The target is the flagellar protein FlgN from Cytophagales, whose residues carry no prefix: MQPRPLPALQQLQQLHDQLLGLSAYLAADQQVMLRLCREAPAELTRLAGLGLTEGWRRQVRASQELLELACREAAQPQPQWQLVLSALKGALYPWAHLPPPRREPFNPVGPHF

The starting antibody Fv, numbered sequentially along its heavy (H:) and light (L:) chains: VH: QVQLQQSGAELVKPGASVKLSCKASGYNLLLYFMQWVKQRPGQGLEWIGEILFLFGLKNYNQKFKGKATLTVDTSSSTAYMQLSSLTSEDSAVYYCANIDTVINYWGQGTTLTVSS VL: DVVMTQTPLSLPVSLGDQASISCRSSQSLLNSNGNNLLHWYLQKPGQSPKLLIYKVSNRASGVPDRFSGSGSGTDFTLKISRVEAEDLGVYFCSQVVGGPPTFGGGTKLEIK

Predicted complex (target, then binder):
């Protein structure tokens, strides 16, 4: 019997879906990126609290660091929106393509940067 | 001003591997994903995968997992795609591209011919 | 994977004619932000693809207003009001909503 989908993972996947087709050069899309910066941190914190594998915890920390970078940049007077978008994608991408969680929700690869 | 310069045509035998390159120049391309696209004659376009220079993050079309391996050398602003276990089905033109919805830069393409 | 079906495969025209190209997707291309993520590319002979229309109806920079796109959900159309010689080549639709981005099989616009 497969475990039930984690609500935080489902939410992160929905947030990743909102990144699809965004452009760093369109003001409406910049507003979507700002909203994602506000919403995504809580979901990553919920995933971090689950205490799963070492690979899972390492990926959560990497995603949190990228999300923090995105949010800090988005708060600048003249943001580099390409950096914001790239960092948001990096933070959310590892979660978007996972099958339902199985204790080790994805292969903890070596350097993936 | 942005340029994506791809490596030259390759003629290889079935079963071999090949490594294609894409050198980026222009503005700060570390902030964008580099995509790879396959085009066979009469078959249209297939998205292979993408890699983000700044973070080395990769995303593959499942169809190409095990076939394609994407890497990047940030010091030379060069992306690479290795194709393994080549068959005649891998004969195609391969593009690197830097695609935002509004911004679209494509390399000139590399023709790969796999022939016995 | 989302399947993108273009018709016709070949579209012979005379210069000055109107041209119409259809693209259908196997699932809705409407995303959670309310955008249909359907794009059109033109590949001229000997060239790489070039973005023509993004998000159904928005012309990319430098694209003449004789190009227009319409549609929603699963059915989309590209129209060229008066074909010029520079418009010849292969047109592709693409989607970025579900799974890997996928492309239509192409429509070759050529002179009769």

Every structure described here, and every gain or loss in binding, is computed rather than measured.

Will the target be bound less tightly after H:D100S?

Prediction: Yes, far less tightly. In CDR-H3, H:D100 hydrogen-bonds to S23 and the backbone of A24, and rests against S23 and Y25, all in one target loop. With serine, the antibody has no reliable placement on the target. The shorter, uncharged side chain probably cannot hold this loop as the carboxylate does. The starting design remains the template, the best design so far, on which the next mutant is built.

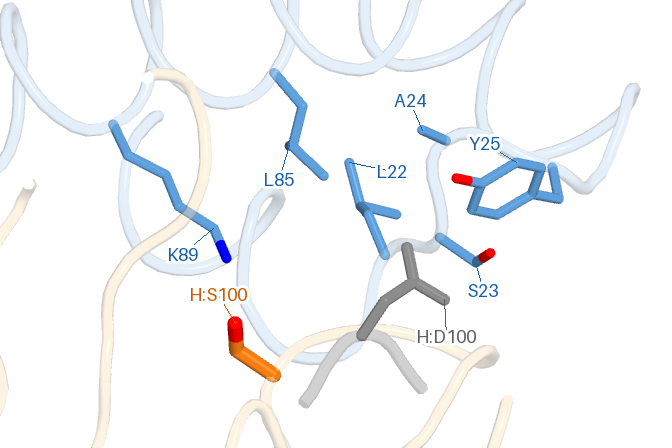
H:D100S laid onto the template's pose, with the old side chain gray, the new one orange, and target residues including S23, A24 and Y25 blue. Only one of the repeated predictions is pictured each time, with dashes for its possible hydrogen bonds; the text goes by what most predictions agree on, which may be fewer bonds.

Is binding lost with H:L57N?

Prediction: Yes, binding declines. H:L57 in CDR-H2 only grazes G90, whereas asparagine hydrogen-bonds to that residue's backbone. Nearby, however, H:F55 loses its contact with A87. A polar group must shed water to enter an interface, and the new bond may not repay both that cost and the lost packing.

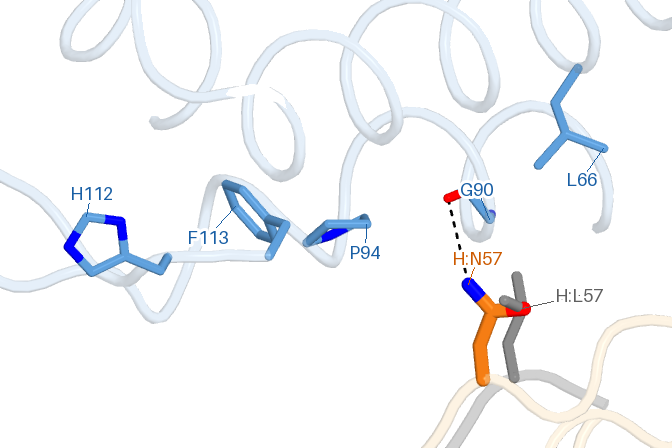
H:L57N with target residues L66, G90 and P94.

Would swapping the template for the L:L37F mutant improve our hit against the target?

Prediction: No, a large setback. L:L37 in CDR-L1 lies against L20 and G21, and the mutant yields no trustworthy pose. Both side chains are hydrophobic, so the likely problem is fitting a larger, rigid ring against this loop.

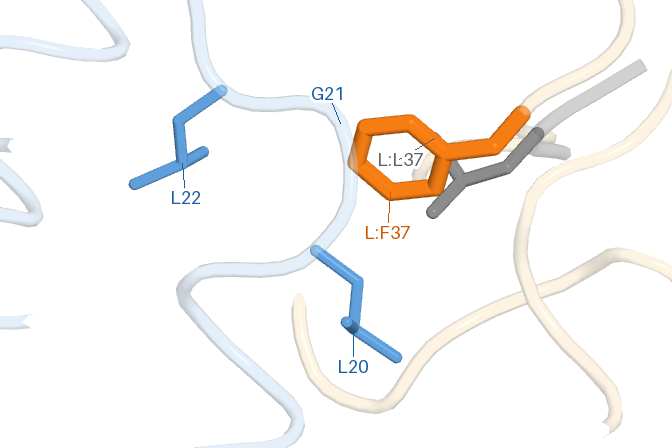
L:L37F beside target residues L20, G21 and L22.

Does H:L31E improve, impair or maintain binding?

Prediction: Likely impairs. H:L31 in CDR-H1 touches L83 and hydrogen-bonds through its own backbone to S86. Glutamate keeps both interactions, so the contacts do not explain the decline. One possibility is that a charge is a poorer neighbour for the nonpolar L83.

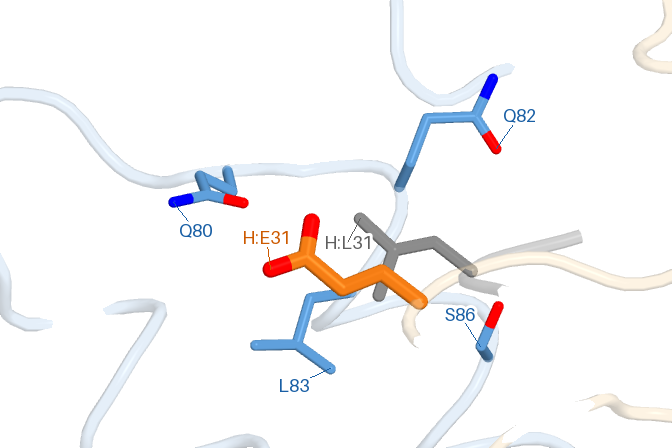
H:L31E with target residues Q82, L83 and S86.

Will the target be held less tightly after H:L52F?

Prediction: Yes, less tightly. H:L52 in CDR-H2 sits against S86 on a target helix. The mutant cannot be placed with confidence, so its contacts are unknown, but there may be too little room beside the helix for a ring.

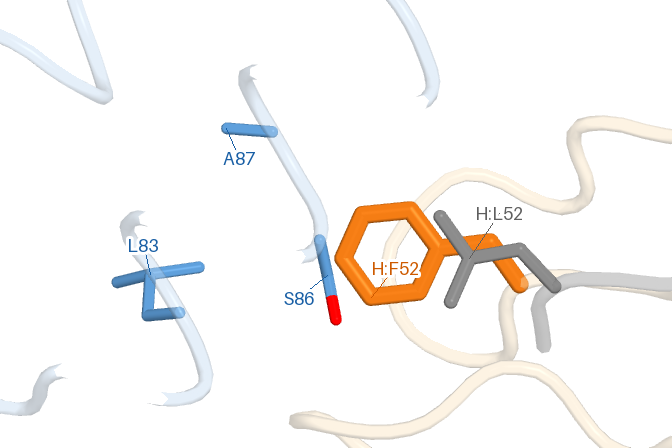
H:L52F near target residues L83, S86 and A87.

Is binding lost with L:G99Q?

Prediction: No, it is gained. L:G99 in CDR-L3 has no side chain and makes no lasting contact with the target. Glutamine reaches L20, plausibly extending the interface over surface that glycine leaves uncovered. This mutant becomes the template.

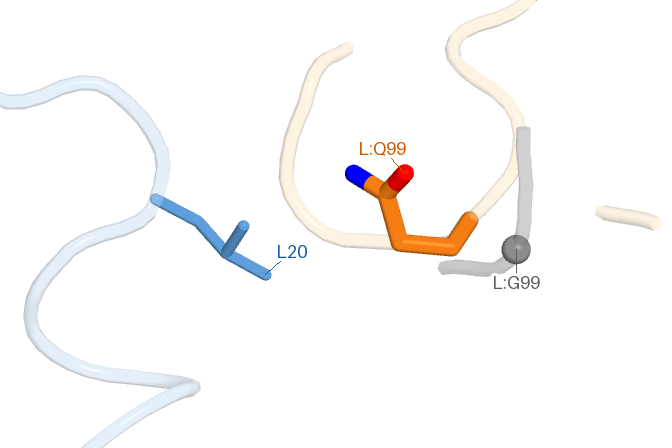
L:G99Q with target residue L20.

Would replacing the template with the H:D100I mutant improve our hit?

Prediction: No, a setback. Isoleucine gives up the aspartate's contacts with S23, A24 and Y25 and merely brushes G21 and K89. The antibody shifts, bringing H:N28 onto L83, H:L31 onto A87 and H:F33 onto G90. Meanwhile H:L52 leaves S86, H:F55 leaves L69, and H:T101 loses its hydrogen bond to the G21 backbone. The new packing apparently cannot replace a polar anchor on the loop.

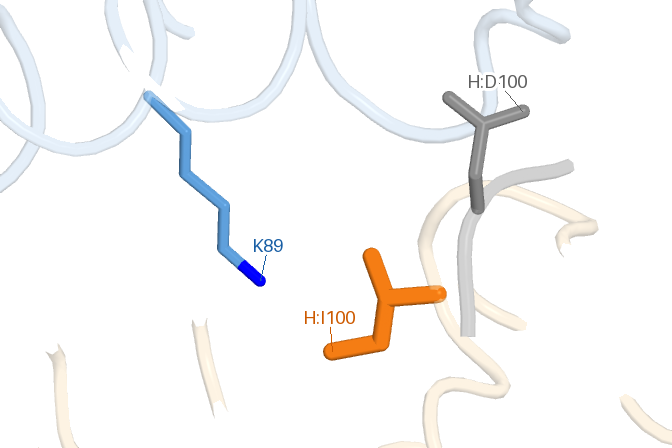
H:D100I near target residue K89, with the template laid onto the mutant's pose.

What is your estimate: does H:D100W improve, impair or maintain binding?

Prediction: Likely impairs, and severely. Tryptophan lies against L20 and K89 instead of bonding to S23 and A24, and the pose moves again. H:F33 meets G90, H:L52 trades S86 for L66, and H:E50 forms a salt bridge with K89. However, H:F55 parts from L69, and H:Y32 loses a hydrogen bond it makes to Q82 in the template. With small polar, branched and aromatic replacements all faring worse, the loop seems to favor aspartate's particular reach and hydrogen bonding.

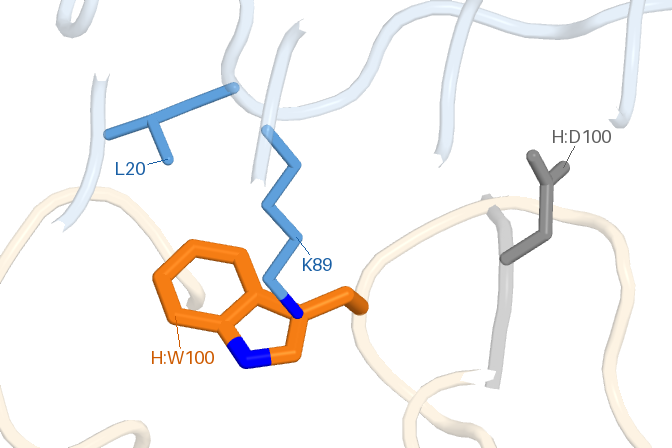
H:D100W with target residues L20 and K89, the template overlaid on the mutant's pose.

Will the target be bound less tightly after H:T101A?

Prediction: Yes, less tightly. H:T101 in CDR-H3 hydrogen-bonds to the backbone of G21, while alanine, lacking a hydroxyl, hardly reaches that residue. The bond from H:Y32 to Q82 also disappears, as does the packing of H:L57 against G90 and L:Q99 against L20. Threonine may therefore help steady the wider interface.

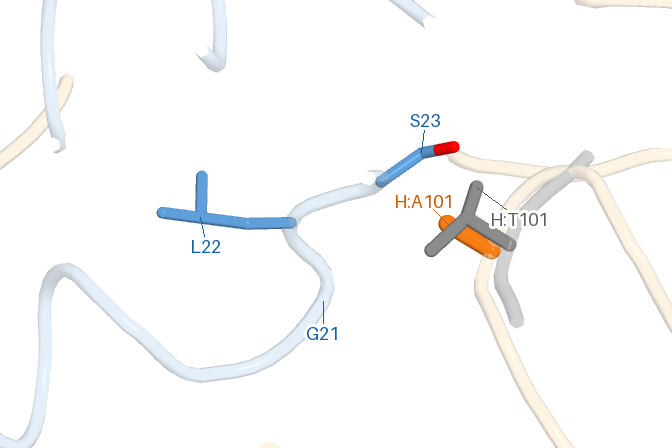
H:T101A beside target residues G21, L22 and S23.

Is binding lost with H:Y32D?

Prediction: Yes, binding declines. In the template, H:Y32 of CDR-H1 hydrogen-bonds to Y25 and Q82 and leans on Q82, spanning the target's loop and helix. Aspartate only skims Q82 and S86, and is probably too short to bridge the two. H:D100 also loses its hold on A24 and Y25, and L:Q99 comes away from L20.

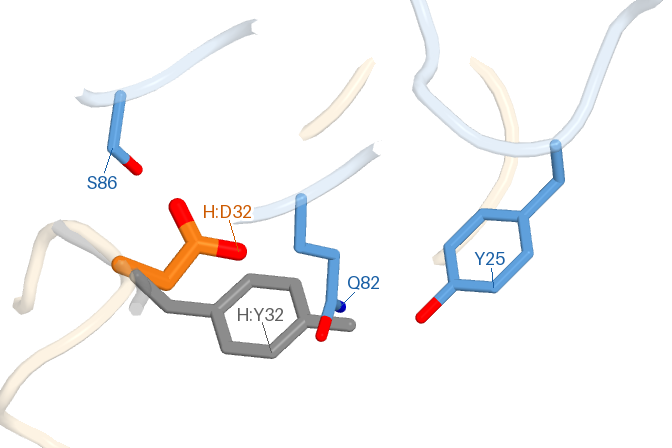
H:Y32D among target residues Y25, Q82 and S86.

Would swapping the template for the H:L52S mutant improve our hit?

Prediction: Yes, an improvement. Leucine touches S86, whereas serine makes no persistent target contact, so the contacts alone do not account for the gain. Taken with the decline for phenylalanine, it suggests that this CDR-H2 position does better with less bulk. H:L52S joins L:G99Q in the template.

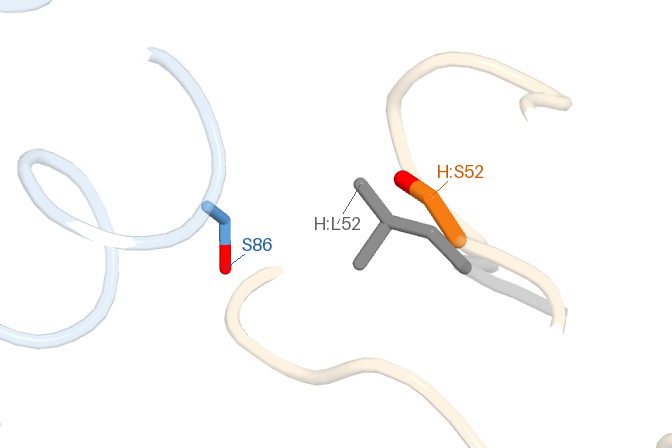
H:L52S with target residue S86.

Would you expect H:T101F to improve, impair or maintain binding?

Prediction: Likely impairs. Phenylalanine rests against G21, and the neighbouring H:V102 gains contact with Y25, but threonine's hydrogen bond to the G21 backbone is gone. As with alanine, the missing hydroxyl is a plausible cause, and extra packing does not appear to compensate.

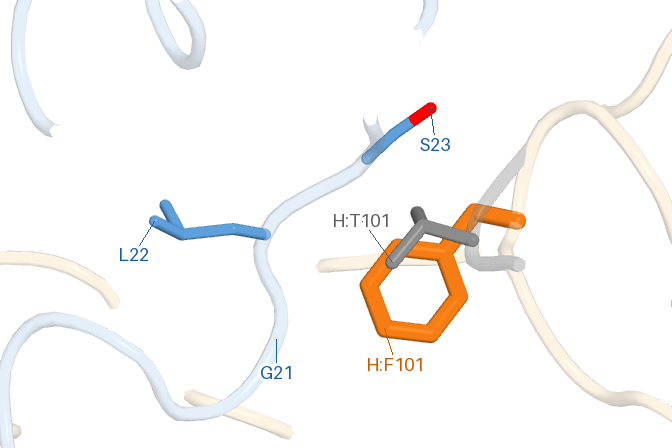
H:T101F with target residues G21, L22 and S23.

Will the target be held less tightly after L:K55V?

Prediction: Yes, far less tightly. L:K55 in CDR-L2 forms a salt bridge with D29, and with valine no dependable pose emerges. A short, neutral side chain cannot pair with a carboxylate, which suggests that this charge pair is an important anchor for the light chain.

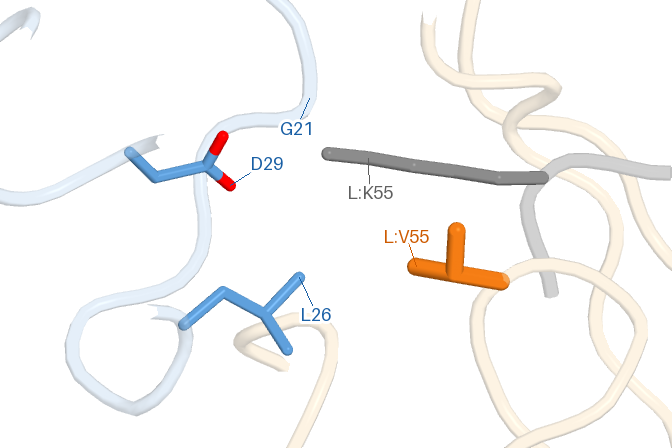
L:K55V near target residues G21, L26 and D29.

Is binding lost with H:T101R?

Prediction: Yes, binding declines sharply. Where threonine bonds to the G21 backbone, arginine leaves the antibody's placement uncertain. Arginine can donate hydrogen bonds too, but its length and charge probably do not suit a spot so close to the loop. Together with alanine and phenylalanine, it points to a need for a side chain that is both compact and polar.

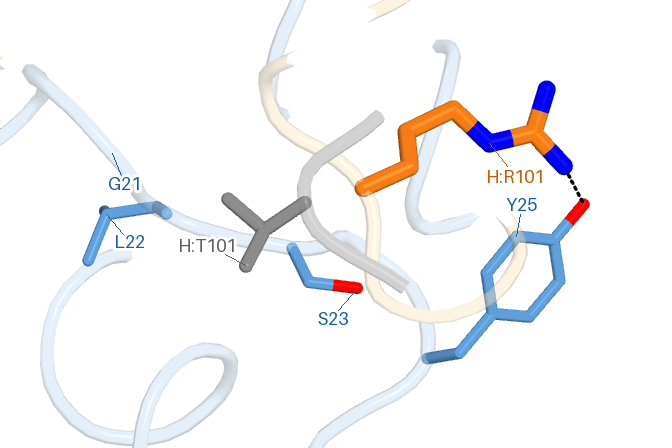
H:T101R beside target residues G21, L22, S23 and Y25.

Would exchanging the template for the H:F33W mutant improve our hit?

Prediction: Yes, an improvement. In the template, H:F33 of CDR-H1 lies against S86 and K89. Tryptophan keeps both contacts and adds a hydrogen bond to the S86 backbone, presumably through its indole NH, a donor that phenylalanine lacks. H:E50 also gains a salt bridge with K89, and either interaction may contribute. The mutation is carried forward.

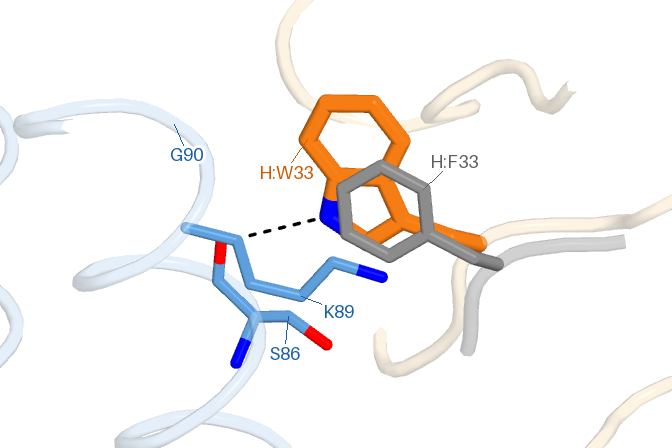
H:F33W with target residues S86, K89 and G90.

The best design overall is H:F33W/H:L52S/L:G99Q, which has a confidently modelled interface and is predicted to bind far better than the start: VH: QVQLQQSGAELVKPGASVKLSCKASGYNLLLYWMQWVKQRPGQGLEWIGEISFLFGLKNYNQKFKGKATLTVDTSSSTAYMQLSSLTSEDSAVYYCANIDTVINYWGQGTTLTVSS VL: DVVMTQTPLSLPVSLGDQASISCRSSQSLLNSNGNNLLHWYLQKPGQSPKLLIYKVSNRASGVPDRFSGSGSGTDFTLKISRVEAEDLGVYFCSQVVGQPPTFGGGTKLEIK

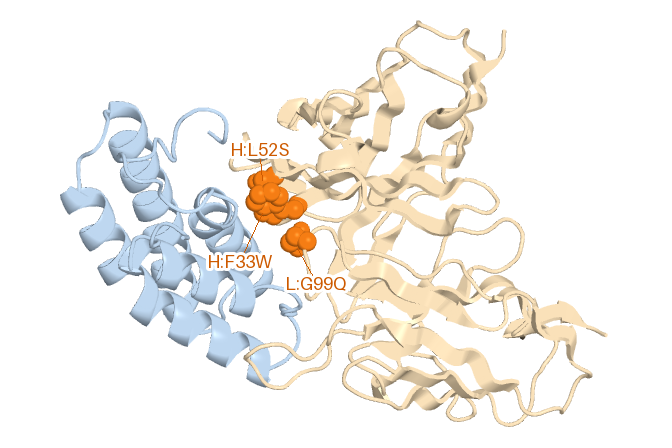
The whole final complex, with the target pale blue, the antibody pale orange and the side chains of H:F33W/H:L52S/L:G99Q as orange spheres.

The predictions favor a binder that grips both the target loop from L20 to L26 and the helical surface from Q82 to Y93. On the loop, they favor short polar side chains: aspartate at H:100 for S23 and the A24 backbone, and threonine at H:101 for the G21 backbone. Aliphatic residues surround them, with L:L37 against L20 and G21 and the unvaried H:V102 and H:I103 against L26 and Y25. Glutamine at L:99 reaches L20 and, in the final model, H97, while lysine at L:55 supplies the positive charge for D29.

On the helical surface, they favor leucine at H:31 beside L83, tyrosine at H:32 against Q82, a small residue at H:52, and tryptophan at H:33 to combine packing with a bond to the S86 backbone. The final model also pairs H:E50 with K89, sets H:F55 among L66, L69, S86 and A87, and bonds H:N59 to Y93 and L:N33 to the Q18 backbone, though no mutant tests these positions.

The predictions disfavor replacing the polar anchors at H:100, H:101 and L:55, even where new packing results. They also argue against phenylalanine at H:52 or L:37, acidic residues at H:31 or H:32, and asparagine in place of leucine at H:57.